Designing a nanobody against a bacterial DUF3253 domain-containing protein

Target, a bacterial DUF3253 domain-containing protein: MHPSDPQIEAALLALIAQRGHRASACPSEVARALSPDDWPVLMPRVRQVAGQLAQSGMLDISQGGQSVSPSTLPHGPWKGPIRVRLPRAT

Starting nanobody, numbered sequentially rather than by an antibody scheme: QVQLQESGGGLVQAGGSLRLSCAASGSISSNSFKGWYRQAPGKQRELLASITSDGLTNYADSVKDRFTISRDNAKNTVYLQINSLKPEDTAVYYCNSSSFNTGGNFNSYWGQGTQVTVSS

Backbone model:
């Protein structure tokens, strides 16, 4: 059974909401929650959805401790580990 | 357990406004994410706006400046004010309430949707 993109979106957004604005989370927590027996297979899609959310301003991504600007994000899957967090309030 | 019910949709002329409501029946986690989505025929469901339990709001760039999300915790209700409506805003609008707990369990609830139709 494969989670849908809206389910991955909702889980990512719920995860960062639970962590609060001062913390980040590993997106593998989403994959483990949605597909516990097969979660590594889900990781490329989880990262892709996280990138799409970042480009629309719905979450922030960091890699290697460095924030990644949404304006420079390529479409498609990310390479290497990332973390997700709430964006700054306006 | 938790059921969400959207209301406030309808037929409106271009340039008009609607206020959508999403009422929850039952207990909602105080840390839950709440968001409004829409799905037009033949398109994927898209996230429009979100609000956290402490009031942090975020908007998709496509609706920024026209849509406003808010909440009334006493009524377990989330609102979406949608202004300056265009025919391309025609869609079914859905609300979502999702949460993670500290044990890593994910819960997600969707409403049945409310139709918004914008005539030119």
């Amino acid at each position: 059974m494969h989670p849908s993109d809206p389910q991955i979106e909702a889980a990512l957004l719920a995860l960062i909401a639970q962590r609060g604005h001062r913390a980040s989370a590993c997106p593998s927590e989403v994959a483990r929650a949605l597909s516990p027996d097969d979660w590594p297979v889900l990781m490329p899609r989880v990262r892709q959805v996280a990138g799409q959310l970042a480009q629309s301003g719905m979450l922030d991504i960091s890699q290697g401790g460095q924030s990644v600007s949404p304006s420079t994000l390529p479409h498609g899957p990310w390479k290497g580990p990332i973390r997700v967090r709430l964006p700054r309030a306006t | 357990q938790v059921q969400l019910q959207e209301s406030g949709g309808g037929l409106v002329q271009a340039g008009g406004s609607l206020r959508l409501s999403c009422a929850a029946s039952g207990s909602i986690s105080s840390n839950s994410f709440k968001g409004w989505y829409r799905q037009a025929p033949g398109k994927q469901r898209e996230l429009l706006a979100s609000i956290t339990s402490d009031g942090l709001t975020n908007y998709a760039d496509s609706v920024k400046d026209r849509f406003t999300i808010s909440r009334d915790n006493a009524k377990n209700t989330v609102y979406l004010q949608i202004n300056s409506l265009k025919p391309e805003d025609t869609a079914v609008y859905y609300c979502n309430s999702s949460s993670f707990n500290t044990g890593g369990n994910f819960n997600s609830y969707w409403g049945q949707g409310t139709q918004v139709t914008v005539s030119s």

All structures and binding outcomes here are computed predictions, and none was tested by experiment.

The first candidate changed the binder's CDR2, D to R at position 54 and Y to I at position 59, and ranked lower than the starting design. D54 had only grazed the target's H21, and Y59 its S56 and M58. The mutant could not be placed reliably on the target, so contacts offered no explanation. Both mutations were dropped.

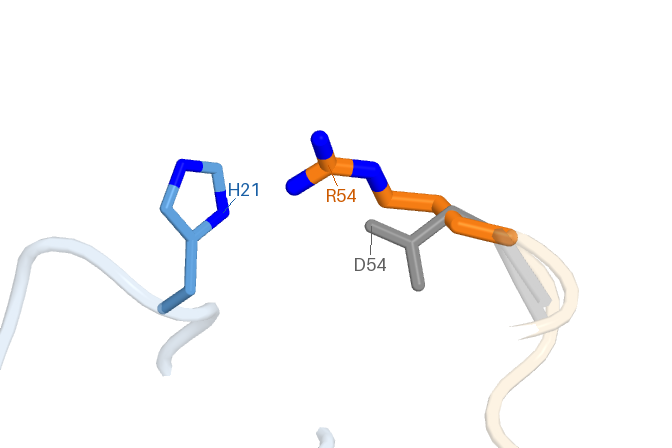
D to R at position 54 near the target's H21, overlaid on the earlier pose, with the old side chain gray, the new one orange and target residues blue. Each close-up shows one of several predicted models, with close polar atoms joined by dashes; only those that persist from model to model count as bonds in the text.

With F to Y at position 33 in CDR1 and G to V at position 104 in CDR3, predicted affinity was essentially unchanged. The tyrosine kept the phenylalanine's packing against the target's helical L13 and A14 and added A17. V104, like the glycine, only brushed the target's A33. The binder's N58 gained a hydrogen bond to the backbone of the target's M58, but the starting design stayed ahead by default.

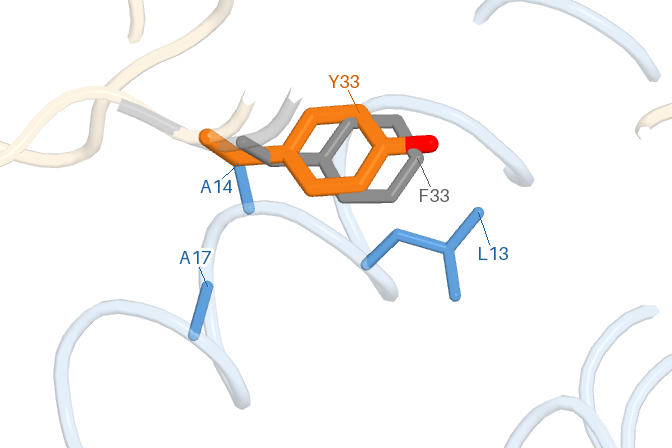
F to Y at position 33, with the target's L13, A14 and A17.

T to V at position 102 in CDR3 also left the ranking about level. Both residues made only glancing contact with the target's Q18, suggesting that the threonine hydroxyl contributed little. The mutation was not kept.

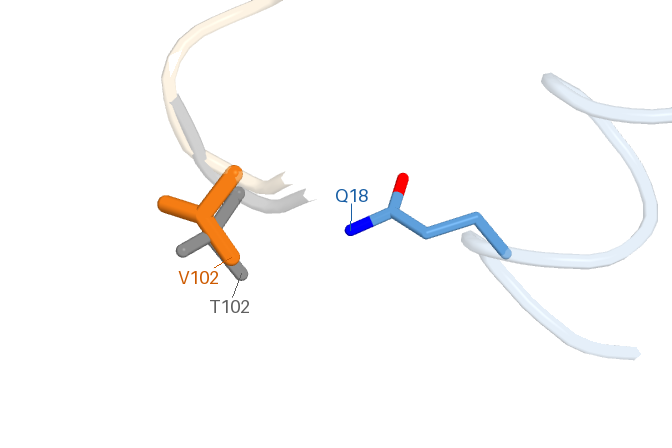
T to V at position 102, with the target's Q18.

The next candidate combined F to W at position 33 with S to Y at position 99 in CDR3, and its predicted affinity was higher. W33 retained the target's L13 and A14 and extended to A10. Alanines leave a shallow nonpolar surface on a helix, which a broad indole ring can plausibly cover well. Y99 lightly touched the target's A14, as serine had, and also Q18, while the framework's W110 gained packing on the target's P6. The gain could not be assigned to either mutation alone, and both entered the best design so far.

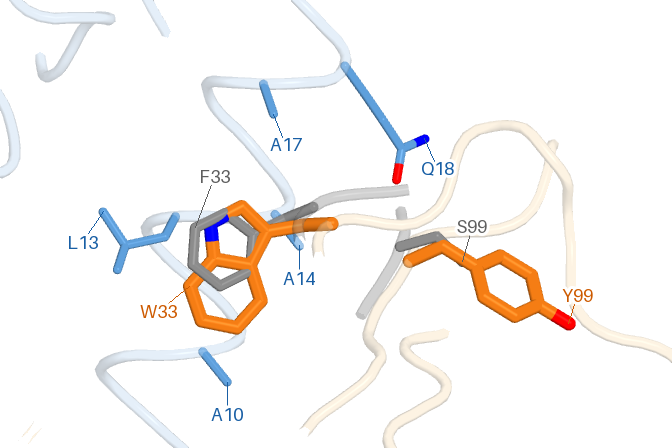
F to W at position 33 and S to Y at position 99, with the target's A10, L13, A14, A17 and Q18.

Y to F at position 59, together with F to L at position 100 in CDR3, lowered predicted affinity. Position 59 remained at the fringe of the interface. F100, however, had packed against the target's A11, A14, L15 and A33, with a backbone hydrogen bond to Q18, and leucine held only L15. The smaller side chain probably could not span that nonpolar patch, although it was not tried alone. The pair was discarded.

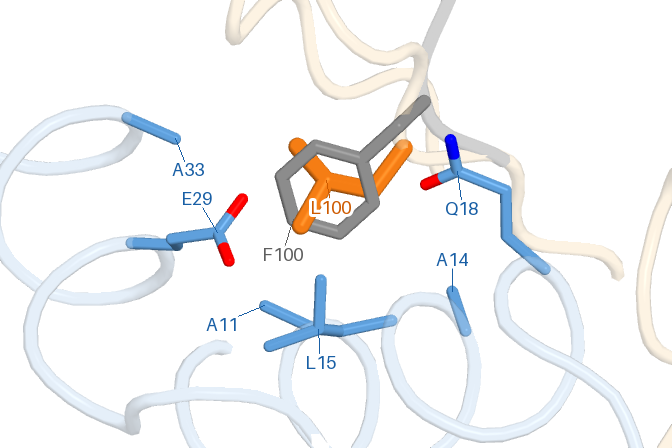
F to L at position 100, with the target's A11, A14, L15, Q18, E29 and A33.

A candidate carrying only F to Q at position 100 ranked lower. Glutamine packed against the target's Q18 and gave up the ring's nonpolar contacts, while the binder's W33 lost A10 and A14. A new hydrogen bond from the framework's Y37 to the target's E9 did not compensate. A polar amide appeared poorly suited to this patch, and F100 stayed.

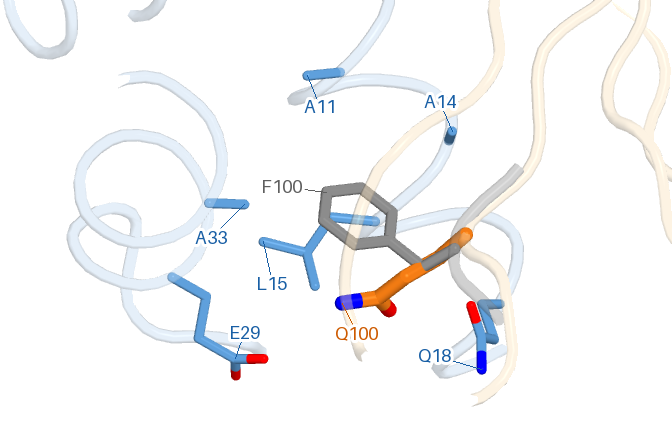
F to Q at position 100, with the target's A11, A14, L15, Q18, E29 and A33.

When L to F at position 56 in CDR2 was paired with F to E at position 100, predicted affinity was much lower. L56 had rested against the target's loop residues H21 and L86, but the mutant had no dependable pose to compare. Burying a carboxylate among alanines and leucine would be costly, which may explain the drop, though the bulkier F56 could have contributed. Neither was retained.

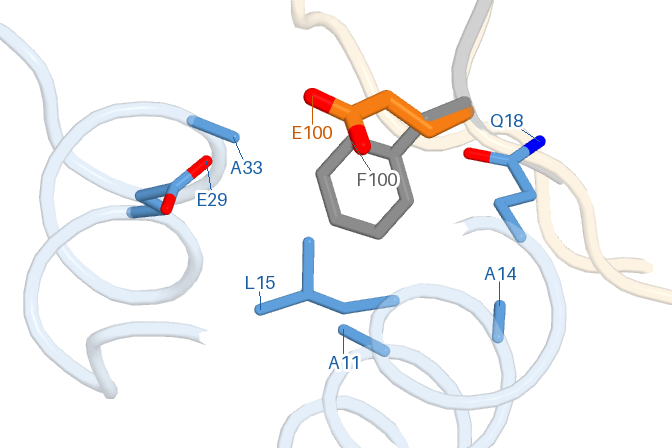
F to E at position 100, with the target's A11, A14, L15, Q18, E29 and A33.

S to H at position 50 in CDR2 and N to Y at position 96 in CDR3 gave a lower-ranking candidate. H50 packed against the target's M58, where serine had made no stable contact, and Y96 turned a light touch on the target's A10 into packing. Meanwhile the binder's W110 lost P6. Larger side chains may have shifted the fit, but the contacts did not clearly account for the decline, and the pair was set aside.

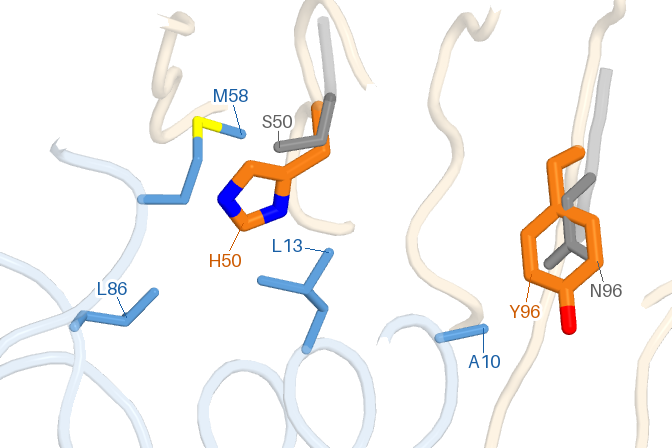
S to H at position 50 and N to Y at position 96, with the target's A10, L13, M58 and L86.

F to L at position 106 in CDR3 raised predicted affinity. Leucine kept the target's A11 and L34 and released A10, while the binder's F100 gained packing on E29 and V30. A smaller hydrophobic residue may have let the neighboring ring settle more fully against the target. L106 joined the best design so far.

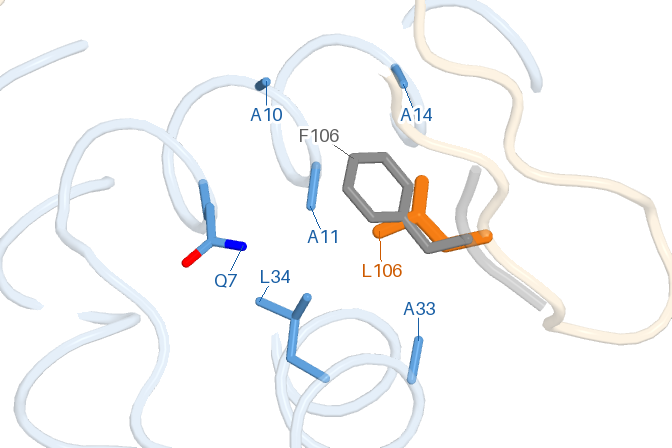
F to L at position 106, with the target's Q7, A10, A11, A14, A33 and L34.

The candidate with D to E at position 54 and N to S at position 105 in CDR3 ranked higher. D54 had skimmed the target's H21, but neither new residue made a lasting contact, so any effect was presumably indirect. Elsewhere, Y99 packed against the target's Q18, and F100 showed its backbone hydrogen bond to Q18 while losing E29. Both mutations were carried forward.

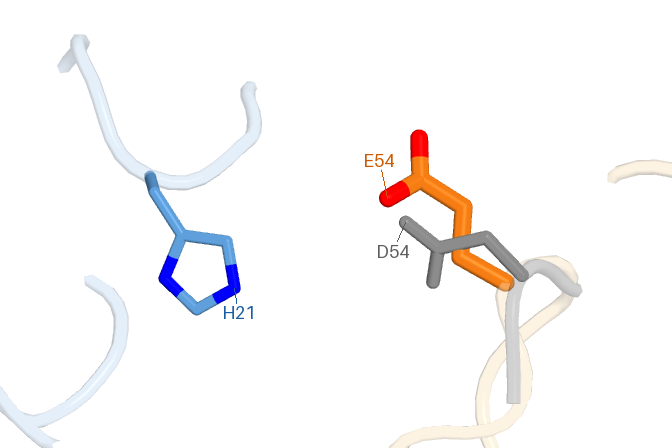
D to E at position 54, with the target's H21.

Predicted affinity was much lower after W to F at position 33, a return to the starting residue. The smaller ring kept the target's L13 and A14 but exchanged A10 for A17. The framework's Y37 and L47 lost their contacts with the target's E9, and L106 lost L34. This single mutation showed how much the design now depended on tryptophan, perhaps because its reach toward A10 held the surrounding contacts in place. W33 remained.

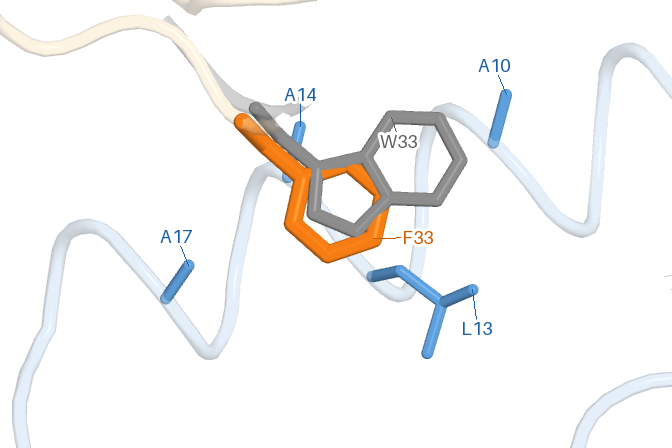
W to F at position 33, with the target's A10, L13, A14 and A17.

S to G at position 32 in CDR1 with S to V at position 108 in CDR3 ranked far lower. Neither position contacted the target steadily, before or after. Even so, W33 lost the target's A10, Y99 lost Q18 and F100 lost V30. A flexible glycine or a branched valine could have altered the loops presenting those rings, but this was only an inference. Both serines were kept.

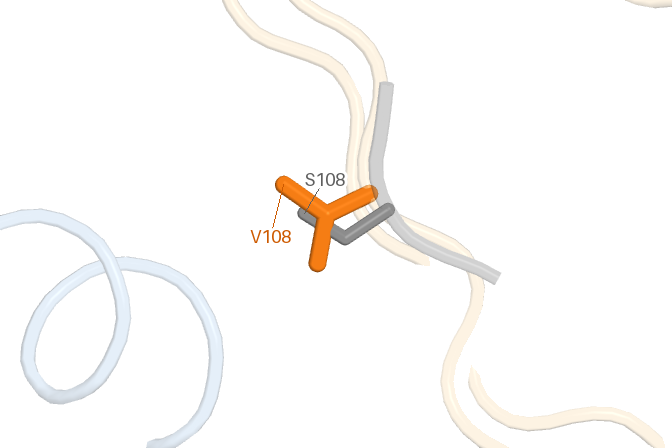
S to V at position 108, with no target residue close enough to be drawn.

Y to I at position 99 and L to I at position 106 brought lower predicted affinity. I99 gave up the tyrosine's packing on the target's Q18 and merely grazed A14. I106 kept the target's A11 but traded L34 for A33, and the hydrogen bond from Y37 to E9 disappeared. Both replacements were hydrophobic, so reach and shape probably mattered too. The best design so far stood.

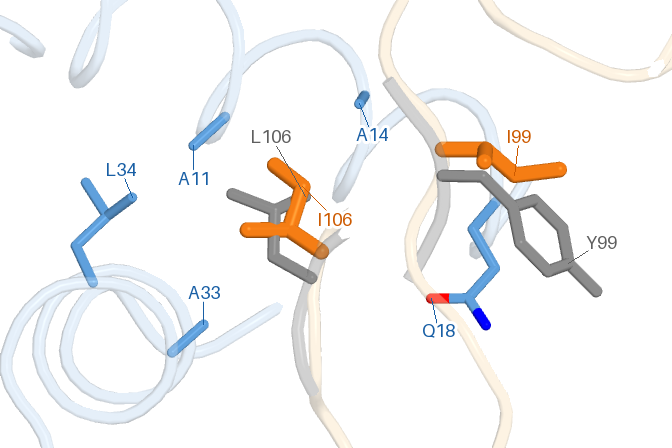
L to I at position 106 and Y to I at position 99, with the target's A11, A14, Q18, A33 and L34.

Y to G at position 99, again with L to I at position 106, ranked far lower. Glycine also lost the target's Q18, I106 held only A11, and the Y37 hydrogen bond was again absent. This candidate differed from the previous one only at position 99, so its steeper fall suggested that a side chain there helps, through bulk or by restraining the loop. It was not adopted.

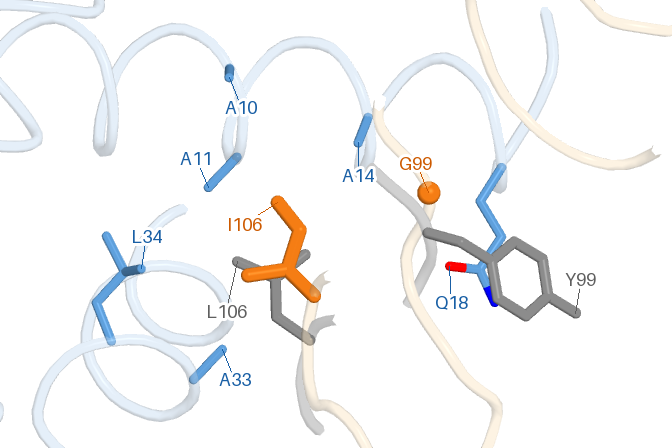
L to I at position 106 and Y to G at position 99, with the target's A10, A11, A14, Q18, A33 and L34.

For S to A at position 50 with L to I at position 56, predicted affinity was much lower. Alanine touched the target's M58 as lightly as serine had, and I56 packed against H21, where leucine had brushed H21 and L86. Farther away, Y37 and L47 lost the target's E9, and Y99 lost Q18. The local contacts did little to explain so large a drop, and neither mutation was kept.

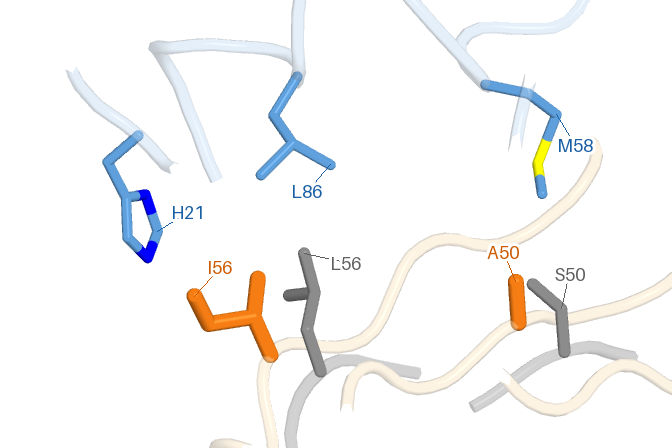
L to I at position 56 and S to A at position 50, with the target's H21, M58 and L86.

S to L at position 50 and L to Q at position 106 produced a candidate that ranked far lower. L50 added packing against the target's L13 and M58, but Q106 kept only A11, losing L34, and Y99 lost Q18. Glutamine was probably a poor partner for the nonpolar L34, although L50 may have shared responsibility. Both were dropped.

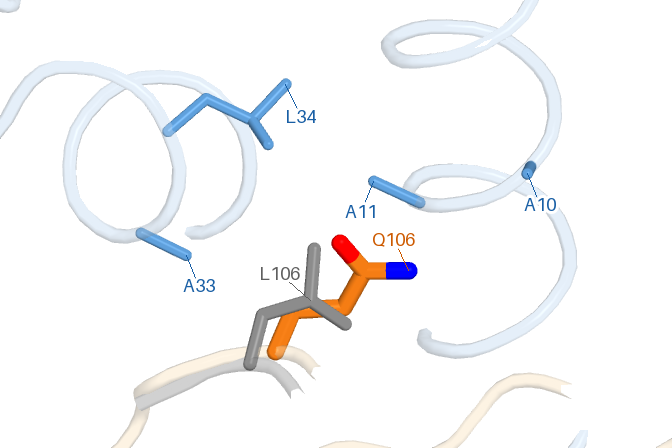
L to Q at position 106, with the target's A10, A11, A33 and L34.

The best design overall carried W33, E54, Y99, S105 and L106. It ranked far higher than the start, with moderate confidence in its predicted interface.

Its sequence: QVQLQESGGGLVQAGGSLRLSCAASGSISSNSWKGWYRQAPGKQRELLASITSEGLTNYADSVKDRFTISRDNAKNTVYLQINSLKPEDTAVYYCNSSYFNTGGSLNSYWGQGTQVTVSS

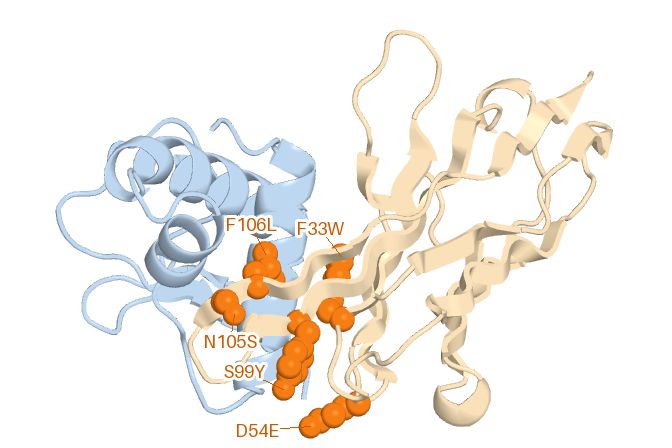
The final complex, with the target pale blue, the binder pale orange and side chains that differ from the start as orange spheres.

The predictions favored covering the target's alanine-rich helical surface with well-fitted hydrophobic side chains. They preferred tryptophan at binder position 33, against the target's A10, L13 and A14, and phenylalanine at 100, against its A11, A14, L15, V30 and A33. Leucine suited position 106, against A11 and L34, and tyrosine suited 99, against Q18. Hydrogen bonds from Y37 to the target's E9 and from the F100 backbone to Q18 accompanied this core, as did framework packing by L47 on E9 and M58 and by W110 on P6.

The predictions argued against a smaller ring at 33, an aliphatic, polar or charged residue at 100, and glycine at 99. Replacements of S50 or L56, and isoleucine or glutamine at 106, appeared only in lower-ranking candidates, though always alongside another mutation. Added contacts alone did not ensure higher predicted affinity, and residues with no steady target contact were not necessarily free to change.